# A minibinder against a Bacillales DNA-packaging protein

The starting design is an 84-residue helical minibinder that rests its first two helices against a DNA-packaging protein from Bacillales.

Target sequence: MIKSQLDKLKIALGIKDDLQDDLLQLFLDDARNDILTWTNRVELSPSLESVQRQMATICYNMQGVEGQSSHSEGGISRSFDDLPQSIQNTINQSRLLKAVRYAT

Starting binder sequence: SPEDKRIVAALAPMLRVFRRVPTMSMYRVIQRFLEKHGGNPAVRRYIREQGFRDPKALLAYLRREAEAYGREMARRARRRRRNQ

Predicted starting complex, target first:
Amino acid sequence: MIKSQLDKLKIALGIKDDLQDDLLQLFLDDARNDILTWTNRVELSPSLESVQRQMATICYNMQGVEGQSSHSEGGISRSFDDLPQSIQNTINQSRLLKAVRYAT
Amino acid sequence: SPEDKRIVAALAPMLRVFRRVPTMSMYRVIQRFLEKHGGNPAVRRYIREQGFRDPKALLAYLRREAEAYGREMARRARRRRRNQ
Repeated sequence: MIKSQLDKLKIALGIKDDLQDDLLQLFLDDARNDILTWTNRVELSPSLESVQRQMATICYNMQGVEGQSSHSEGGISRSFDDLPQSIQNTINQSRLLKAVRYAT
Repeated sequence: SPEDKRIVAALAPMLRVFRRVPTMSMYRVIQRFLEKHGGNPAVRRYIREQGFRDPKALLAYLRREAEAYGREMARRARRRRRNQ
């Protein structure tokens, strides 16, 4: 019984309707693409699926609320260096060991 | 109505995201939203408050902005490849 990432994200955010489903899915898709790129993977592990939701949550909170900040620039994507350190650590620990390139 | 308020409240952040990063993907999110809700009078009033005659005029503007952004991002990607 596995809920989709969108369903899990909506539960975490307390969202009960479907009005923002396409927006939330875009945040999830962008986060997935970034994580796969950063970890040299083709699919996410369960720990990386949690990171995907955390990144989407950050994006949602930055866009739907007040203004804190210029952080709203870029809205649906973010730099690796701007992520919380715990997220950066999880991503770094999840990179595939074959990252050594033979052709370099 | 309370439902109308929720619907308008869902559109506003989509427009805020688009203003920051006007991607074609975000345009399509807004396009799909307005396919479902563009007939709602509260949504149409909100769009007029944003300076657009109707949802079609808003979408035409957003599409032009998204196409321009896509061309700019493609140009930047070509520059990066030449500079590596």

Binder I7, A10 and H37 gather around target L19, which lies in a loop. Along the adjoining target helix, binder M14 and M26 meet target L23, binder S25 meets target L26, and binder V29 spans both leucines and target D22. Binder R32 forms a salt bridge with that aspartate. Toward the end of helix 1, binder R16 and V17 engage target Q63, while binder R20 and V21 reach target E73 and G74, respectively.

All structures here are predictions, and every effect on binding is computed from them, not measured. Each mutant is compared with its parent, the best design up to that point, and swaps always refer to the binder.

## Around the turn between helices 1 and 2

R16N+S25Y is strongly disfavored by the calculation. In the parent, binder R16 hydrogen-bonds to the backbone of target Q63, and binder S25 lies against target L26. Asparagine may be too short and tyrosine too bulky, but the mutant cannot be placed reliably on the target, so both ideas are conjecture.

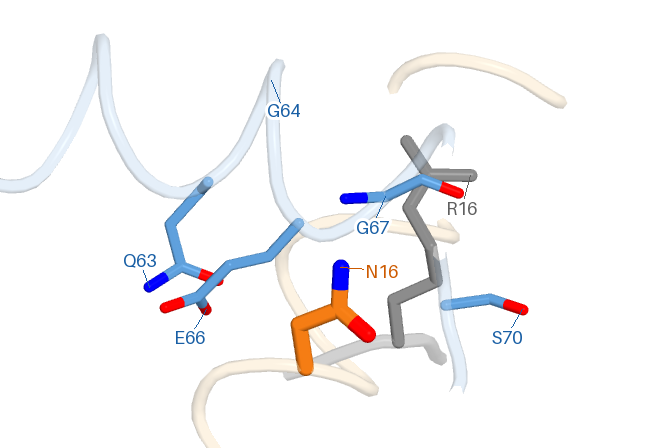
R16N near target Q63, G64 and E66, with the old side chain gray, the new one orange and target residues blue. The close-ups each come from a single predicted structure, whose polar contacts are dashed; the description keeps to bonds found in a majority of the models.

By the model, V21L+M26L is less likely to bind. Binder loop position 21 trades target G74 for I76, and position 26 in helix 2 trades target L23 for L26. The pose shifts, separating binder V17 from target Q63 and binder S25 from target L26. Both swaps stay hydrophobic, which points to shape as the difficulty.

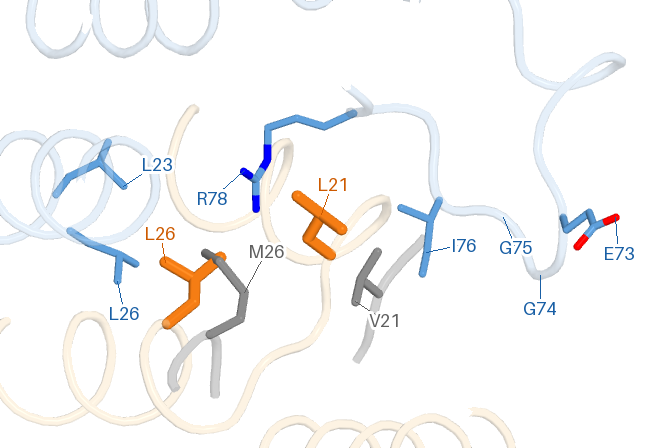
V21L+M26L with target L23, L26, G74 and I76.

The calculation favors I7F+T23R, which becomes the parent. In helix 1, phenylalanine covers target L19 as isoleucine did. In the loop, a threonine that only grazed target I76 gives way to an arginine that forms a salt bridge with target D30, although binder S25 leaves target L26. The new charge pair is a plausible source of the gain, but the swaps are not tested separately.

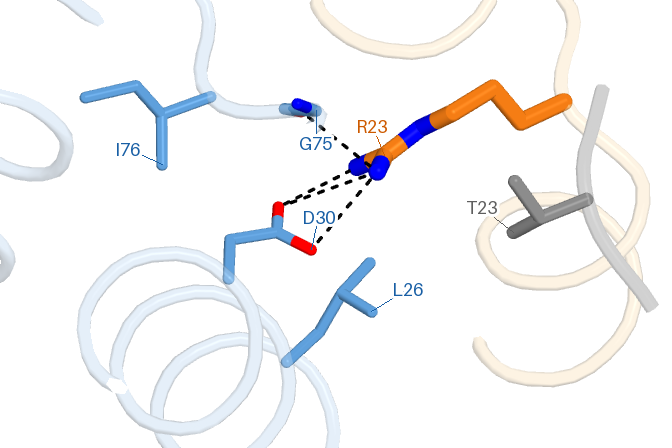
T23R with target L26, D30, G75 and I76.

## The middle of helix 1

M14I+R32K is much less likely to bind, by the model. Isoleucine keeps the methionine's contact with target L23. In helix 2, lysine still touches target D22 but lacks the arginine's salt bridge, and binder R16 loses its hydrogen bond to the target Q63 backbone. Keeping a positive charge may not be enough when the side chain's reach and geometry change.

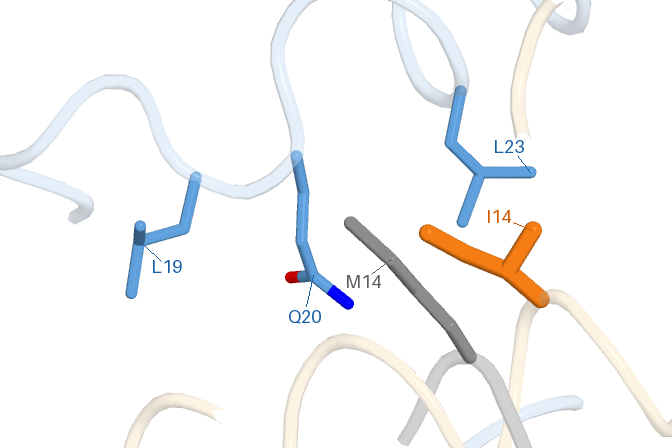
M14I beside target L19, Q20 and L23.

P13L+Y61H is favored, and both swaps are carried forward. Where proline touched target Q63, leucine reaches target L23 and Y60 as well, and binder V17 gains target L23 and F27. Leucine plausibly fills out this hydrophobic patch, and it generally suits a helix better than proline. Binder position 61, in helix 4, has no lasting target contact either way, though an indirect contribution remains possible.

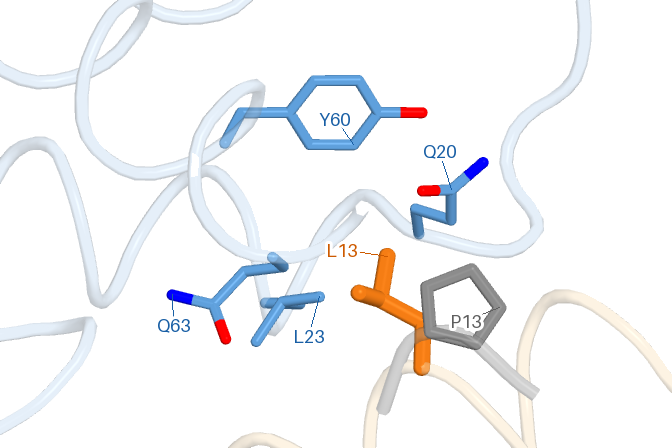
P13L among target Q20, L23, Y60 and Q63.

## The binder loop and the face over target L23 and L26

The model strongly disfavors V21S+R23F. Binder position 21 holds no consistent contact before or after. Binder R23, however, lay along target L26 and paired with target D30, and phenylalanine does neither. Arginine seems suited to this spot because it offers a nonpolar stem to the leucine and a charged tip to the aspartate.

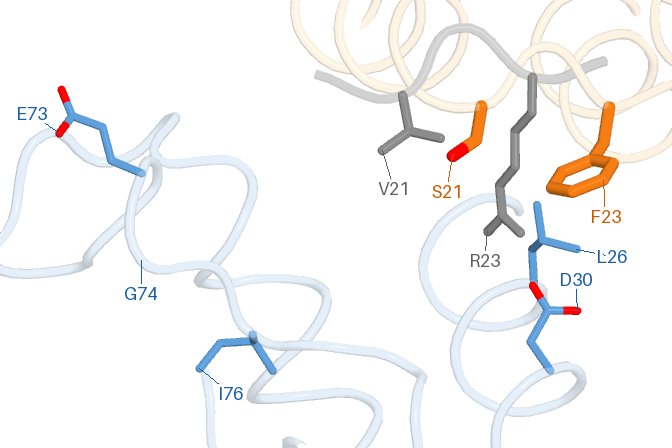
V21S+R23F with target L26, D30, G74 and I76.

M26I+H61Y comes out as less likely to bind in the calculation. Binder M26 spans target L23 and L26, whereas isoleucine only brushes the latter. Binder M14 loses target L23, and binder R23 and V29 lose target L26, although binder S25 gains it. The restored tyrosine makes no stable target contact, so the short, branched isoleucine is the likelier cause.

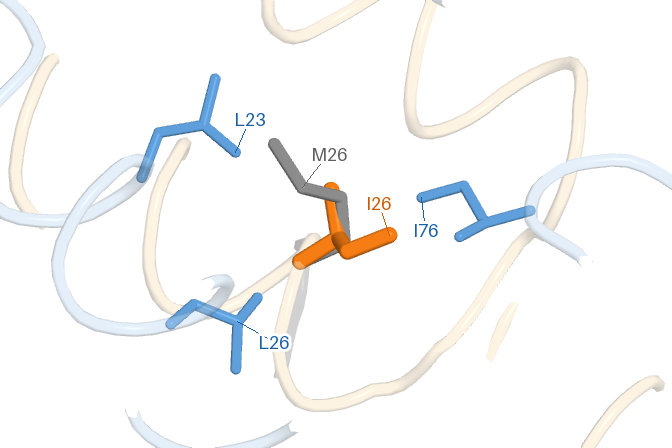
M26I near target L23, L26 and I76.

For V17L+R23K, predicted binding is far less likely. Leucine in helix 1 touches target L23, F27 and Q63 just as valine did. Lysine keeps the salt bridge to target D30 but gives up target L26, while binder K36 gains a bridge to target D22. Lost packing or crowding by leucine may matter, but the contacts do not explain so large a drop.

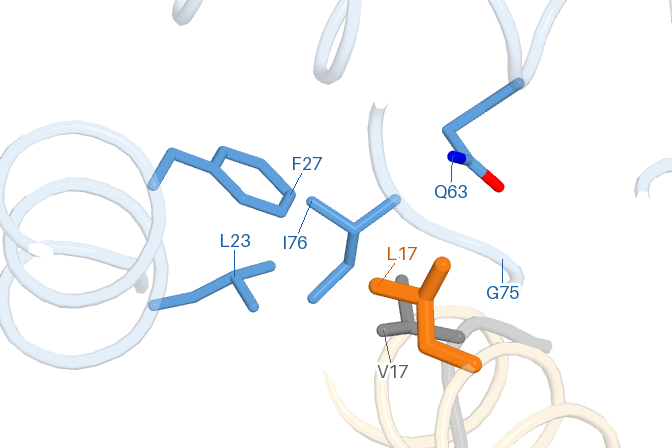
V17L with target L23, F27 and Q63.

R23G+M26I is disfavored by the calculation. Glycine removes the loop's contacts with target L26 and D30. Isoleucine retains target L26 but not L23, which binder M14 also loses. Binder R16, V21 and S25 pick up target Q63, I76 and L26, respectively, apparently without making up for the missing salt bridge and hydrophobic cover.

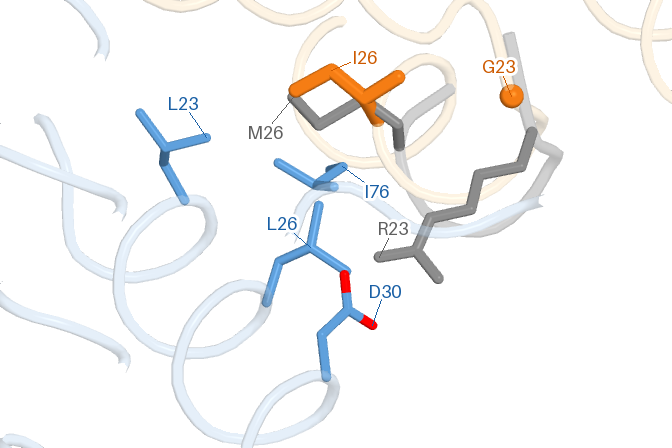
R23G+M26I with target L23, L26, D30 and I76.

The calculation weighs heavily against M26A+V29R. In the parent, both helix 2 residues cover target L23 and L26, and the valine also touches target D22. No dependable pose emerges for the mutant, so its contacts are unknown. Shrinking one hydrophobic side chain and making the other charged would be expected to suit these leucines poorly.

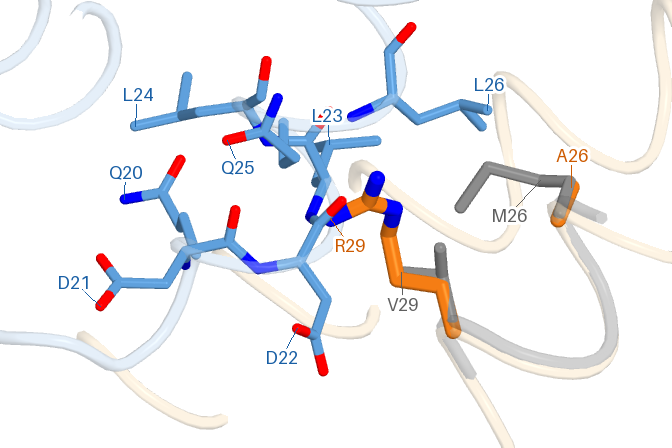
M26A+V29R laid onto the parent's pose, near target D22, L23 and L26.

## Outside the contact surface

K5E+R81G leaves predicted binding about the same, and the parent is kept. Neither position, in helices 1 and 4 respectively, is in steady contact with the target before or after, which may explain the tolerance for altered charge. Binder R20 gains a hydrogen bond to the backbone of target M62, to no evident benefit.

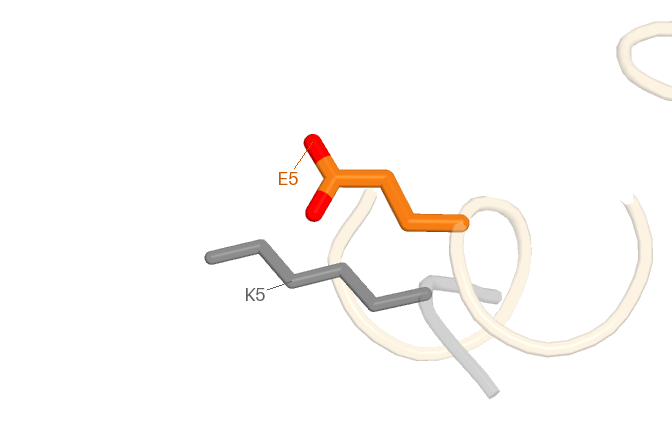
K5E, with no target residue close enough to be drawn.

## From target L19 across to Q63

F7I+M14H is more likely to bind, by the model, and takes over as parent. Binder position 7 returns to isoleucine and stays on target L19, while histidine replaces methionine against target L23. Binder A10 gains contact with target L19 and binder K36 bridges to target D22, as a salt bridge between binder R6 and target D17 disappears. Since the swapped positions keep their partners, the gain may reflect a subtle reseating of the helices, and neither swap can be credited alone.

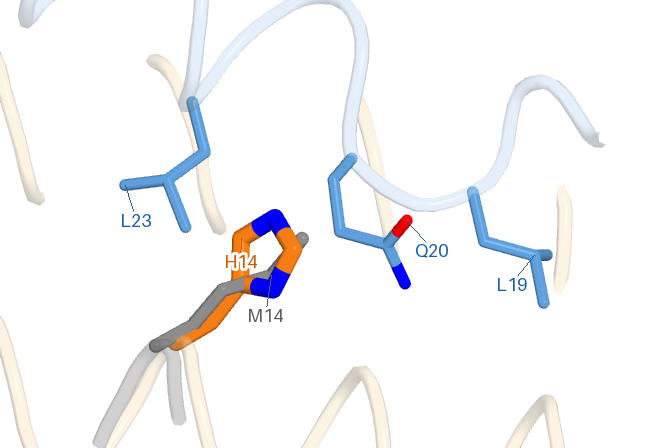
M14H beside target L19, Q20 and L23.

R20H+S25W is sharply disfavored in the model. Histidine, late in helix 1, loses the arginine's hydrogen bond to target Q63. Tryptophan, for all its size, skims target L26 as lightly as serine did. Binder V29 also parts from target L26, and the bridge from binder K36 to target D22 breaks, suggesting that helix 2 sits less well.

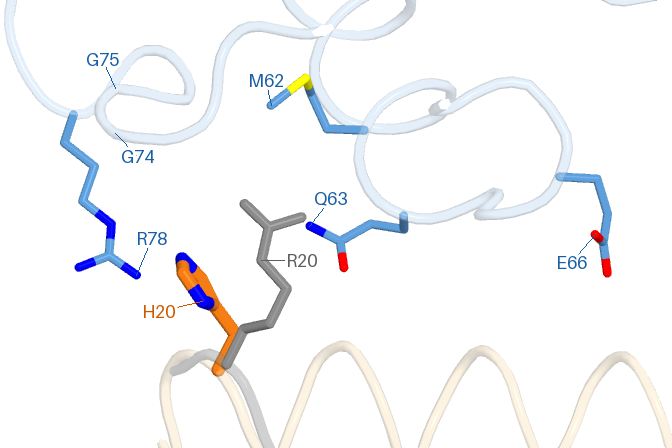
R20H near target M62, Q63 and E66.

With A10I+R23I, the modelled likelihood of binding falls. The larger residue at binder position 10 adds target Q20 to its contact with target L19, and binder R6 gains target L19 and a salt bridge to target D17. In the loop, isoleucine touches target I76 in place of L26 and D30. That loss may outweigh the additions on helix 1.

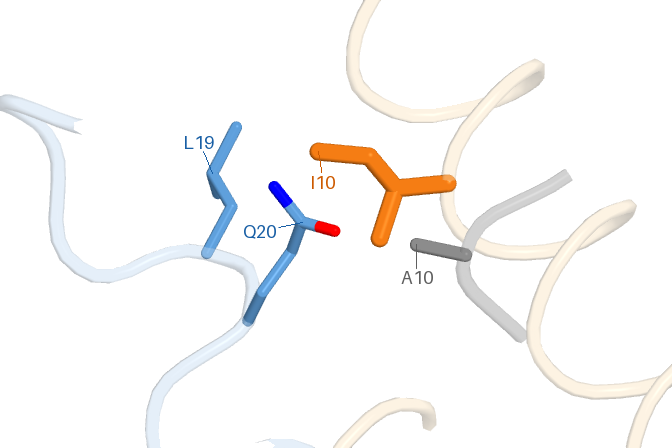
A10I beside target L19 and Q20.

The calculation disfavors R6K+V29L. Either side chain at binder position 6 makes only glancing contact with target D17 and L19. In helix 2, leucine keeps target D22 and L26 but misses target L23. Binder M26 loses target L26 and binder K36 its bridge to target D22, though binder R20 gains a hydrogen bond to target Q68. The longer leucine may disturb a close fit that valine allows.

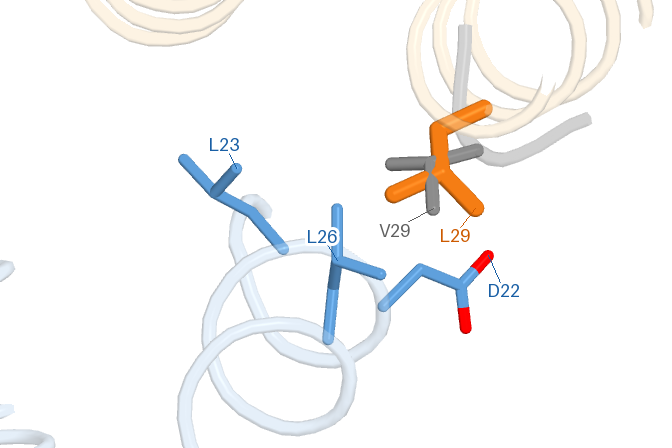
V29L against target D22, L23 and L26.

I7V+L13N makes binding less likely, according to the model. Valine still meets target L19. Asparagine exchanges the leucine's packing against target L23 and Q63 for hydrogen bonds to target Q20 and Q63, and binder R20 gains a hydrogen bond to the target G64 backbone. Polar groups must shed water to form such bonds, so they may be a poor trade for covering a leucine.

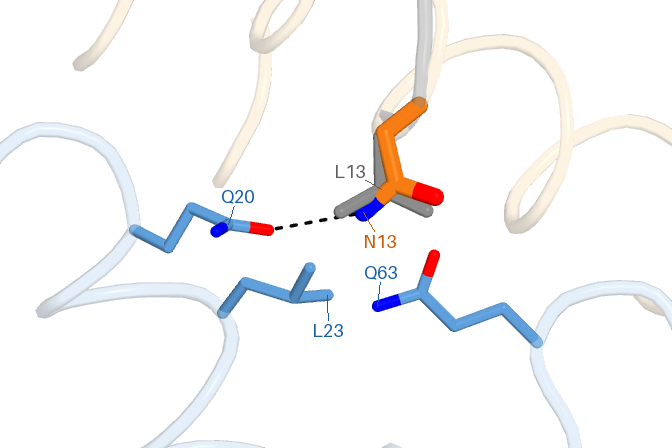
L13N near target Q20, L23 and Q63, with the parent binder laid onto the new pose.

V17L+F33W is disfavored by the calculation. In helix 2, tryptophan hydrogen-bonds to the backbone of target L19, a residue that phenylalanine scarcely reached. Leucine at binder position 17 keeps target L23 and Q63 but loses target F27, and binder M26 leaves target L26. Both mutants containing V17L fall behind their parents, which suggests that valine fits better without proving it.

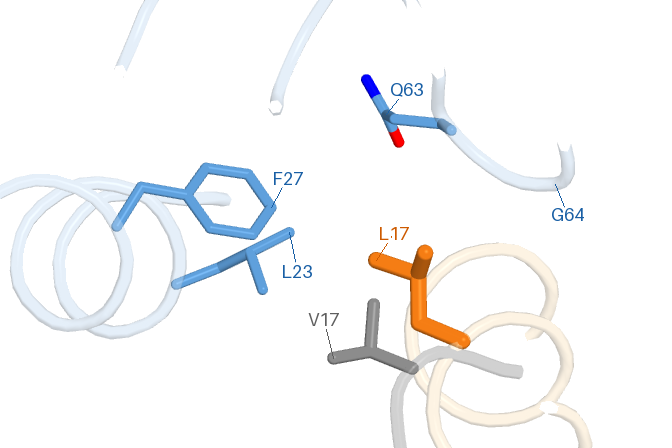
V17L with target L23, F27, Q63 and G64.

## The loop facing target D30

By the model, R23N+R45A is less likely to bind than the parent. Asparagine hydrogen-bonds to the backbone of target G74, giving up the arginine's contacts with target L26 and D30. Binder V21 gains target G75, and binder S25 gains target L26 as binder M26 loses it. Binder position 45, in helix 3, has no persistent target contact in either form, so the short, neutral loop residue is the more probable cause.

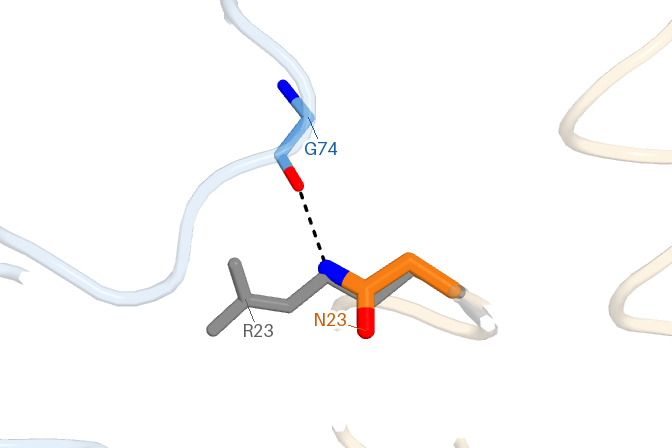
R23N near target G74, with the parent binder laid onto the new pose.

## The interface as a whole

The best design carries P13L+M14H+T23R+Y61H relative to the start, with position 7 back at isoleucine. The calculation strongly favors it over the starting design and predicts its interface with confidence.

Final binder sequence: SPEDKRIVAALALHLRVFRRVPRMSMYRVIQRFLEKHGGNPAVRRYIREQGFRDPKALLAHLRREAEAYGREMARRARRRRRNQ

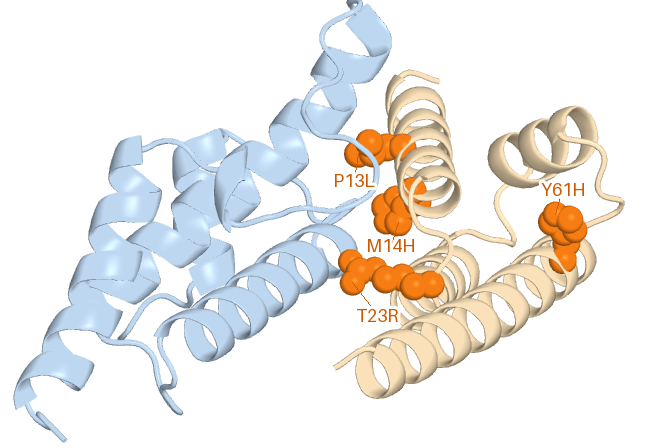
The whole final complex, with the target pale blue, the binder pale orange and side chains that differ from the start as orange spheres.

The predictions favor closely fitted, mostly hydrophobic cover for target L19, L23, L26 and F27. Binder I7, A10 and H37 surround the first, and binder L13, H14, V17, M26 and V29 share the others. The preferred shapes appear to be leucine at binder position 13, compact valines at 17 and 29, and flexible methionine at 26, with histidine accommodated at 14.

Around that patch, the model favors long, basic side chains: binder R23 for target D30, binder R32 and K36 for target D22, and binder R20 for a hydrogen bond to target Q63. Every mutant that replaces binder R23 is disfavored, even the one with lysine.

Because the swaps come in pairs, advice on single positions is an inference. With that limit, the predictions argue against bulky aromatics at binder position 25, isoleucine at 14 or 26, asparagine at 13, larger residues at 17 or 29, and trading packing on the target's leucines or the salt bridges to its D22 and D30 for scattered hydrogen bonds.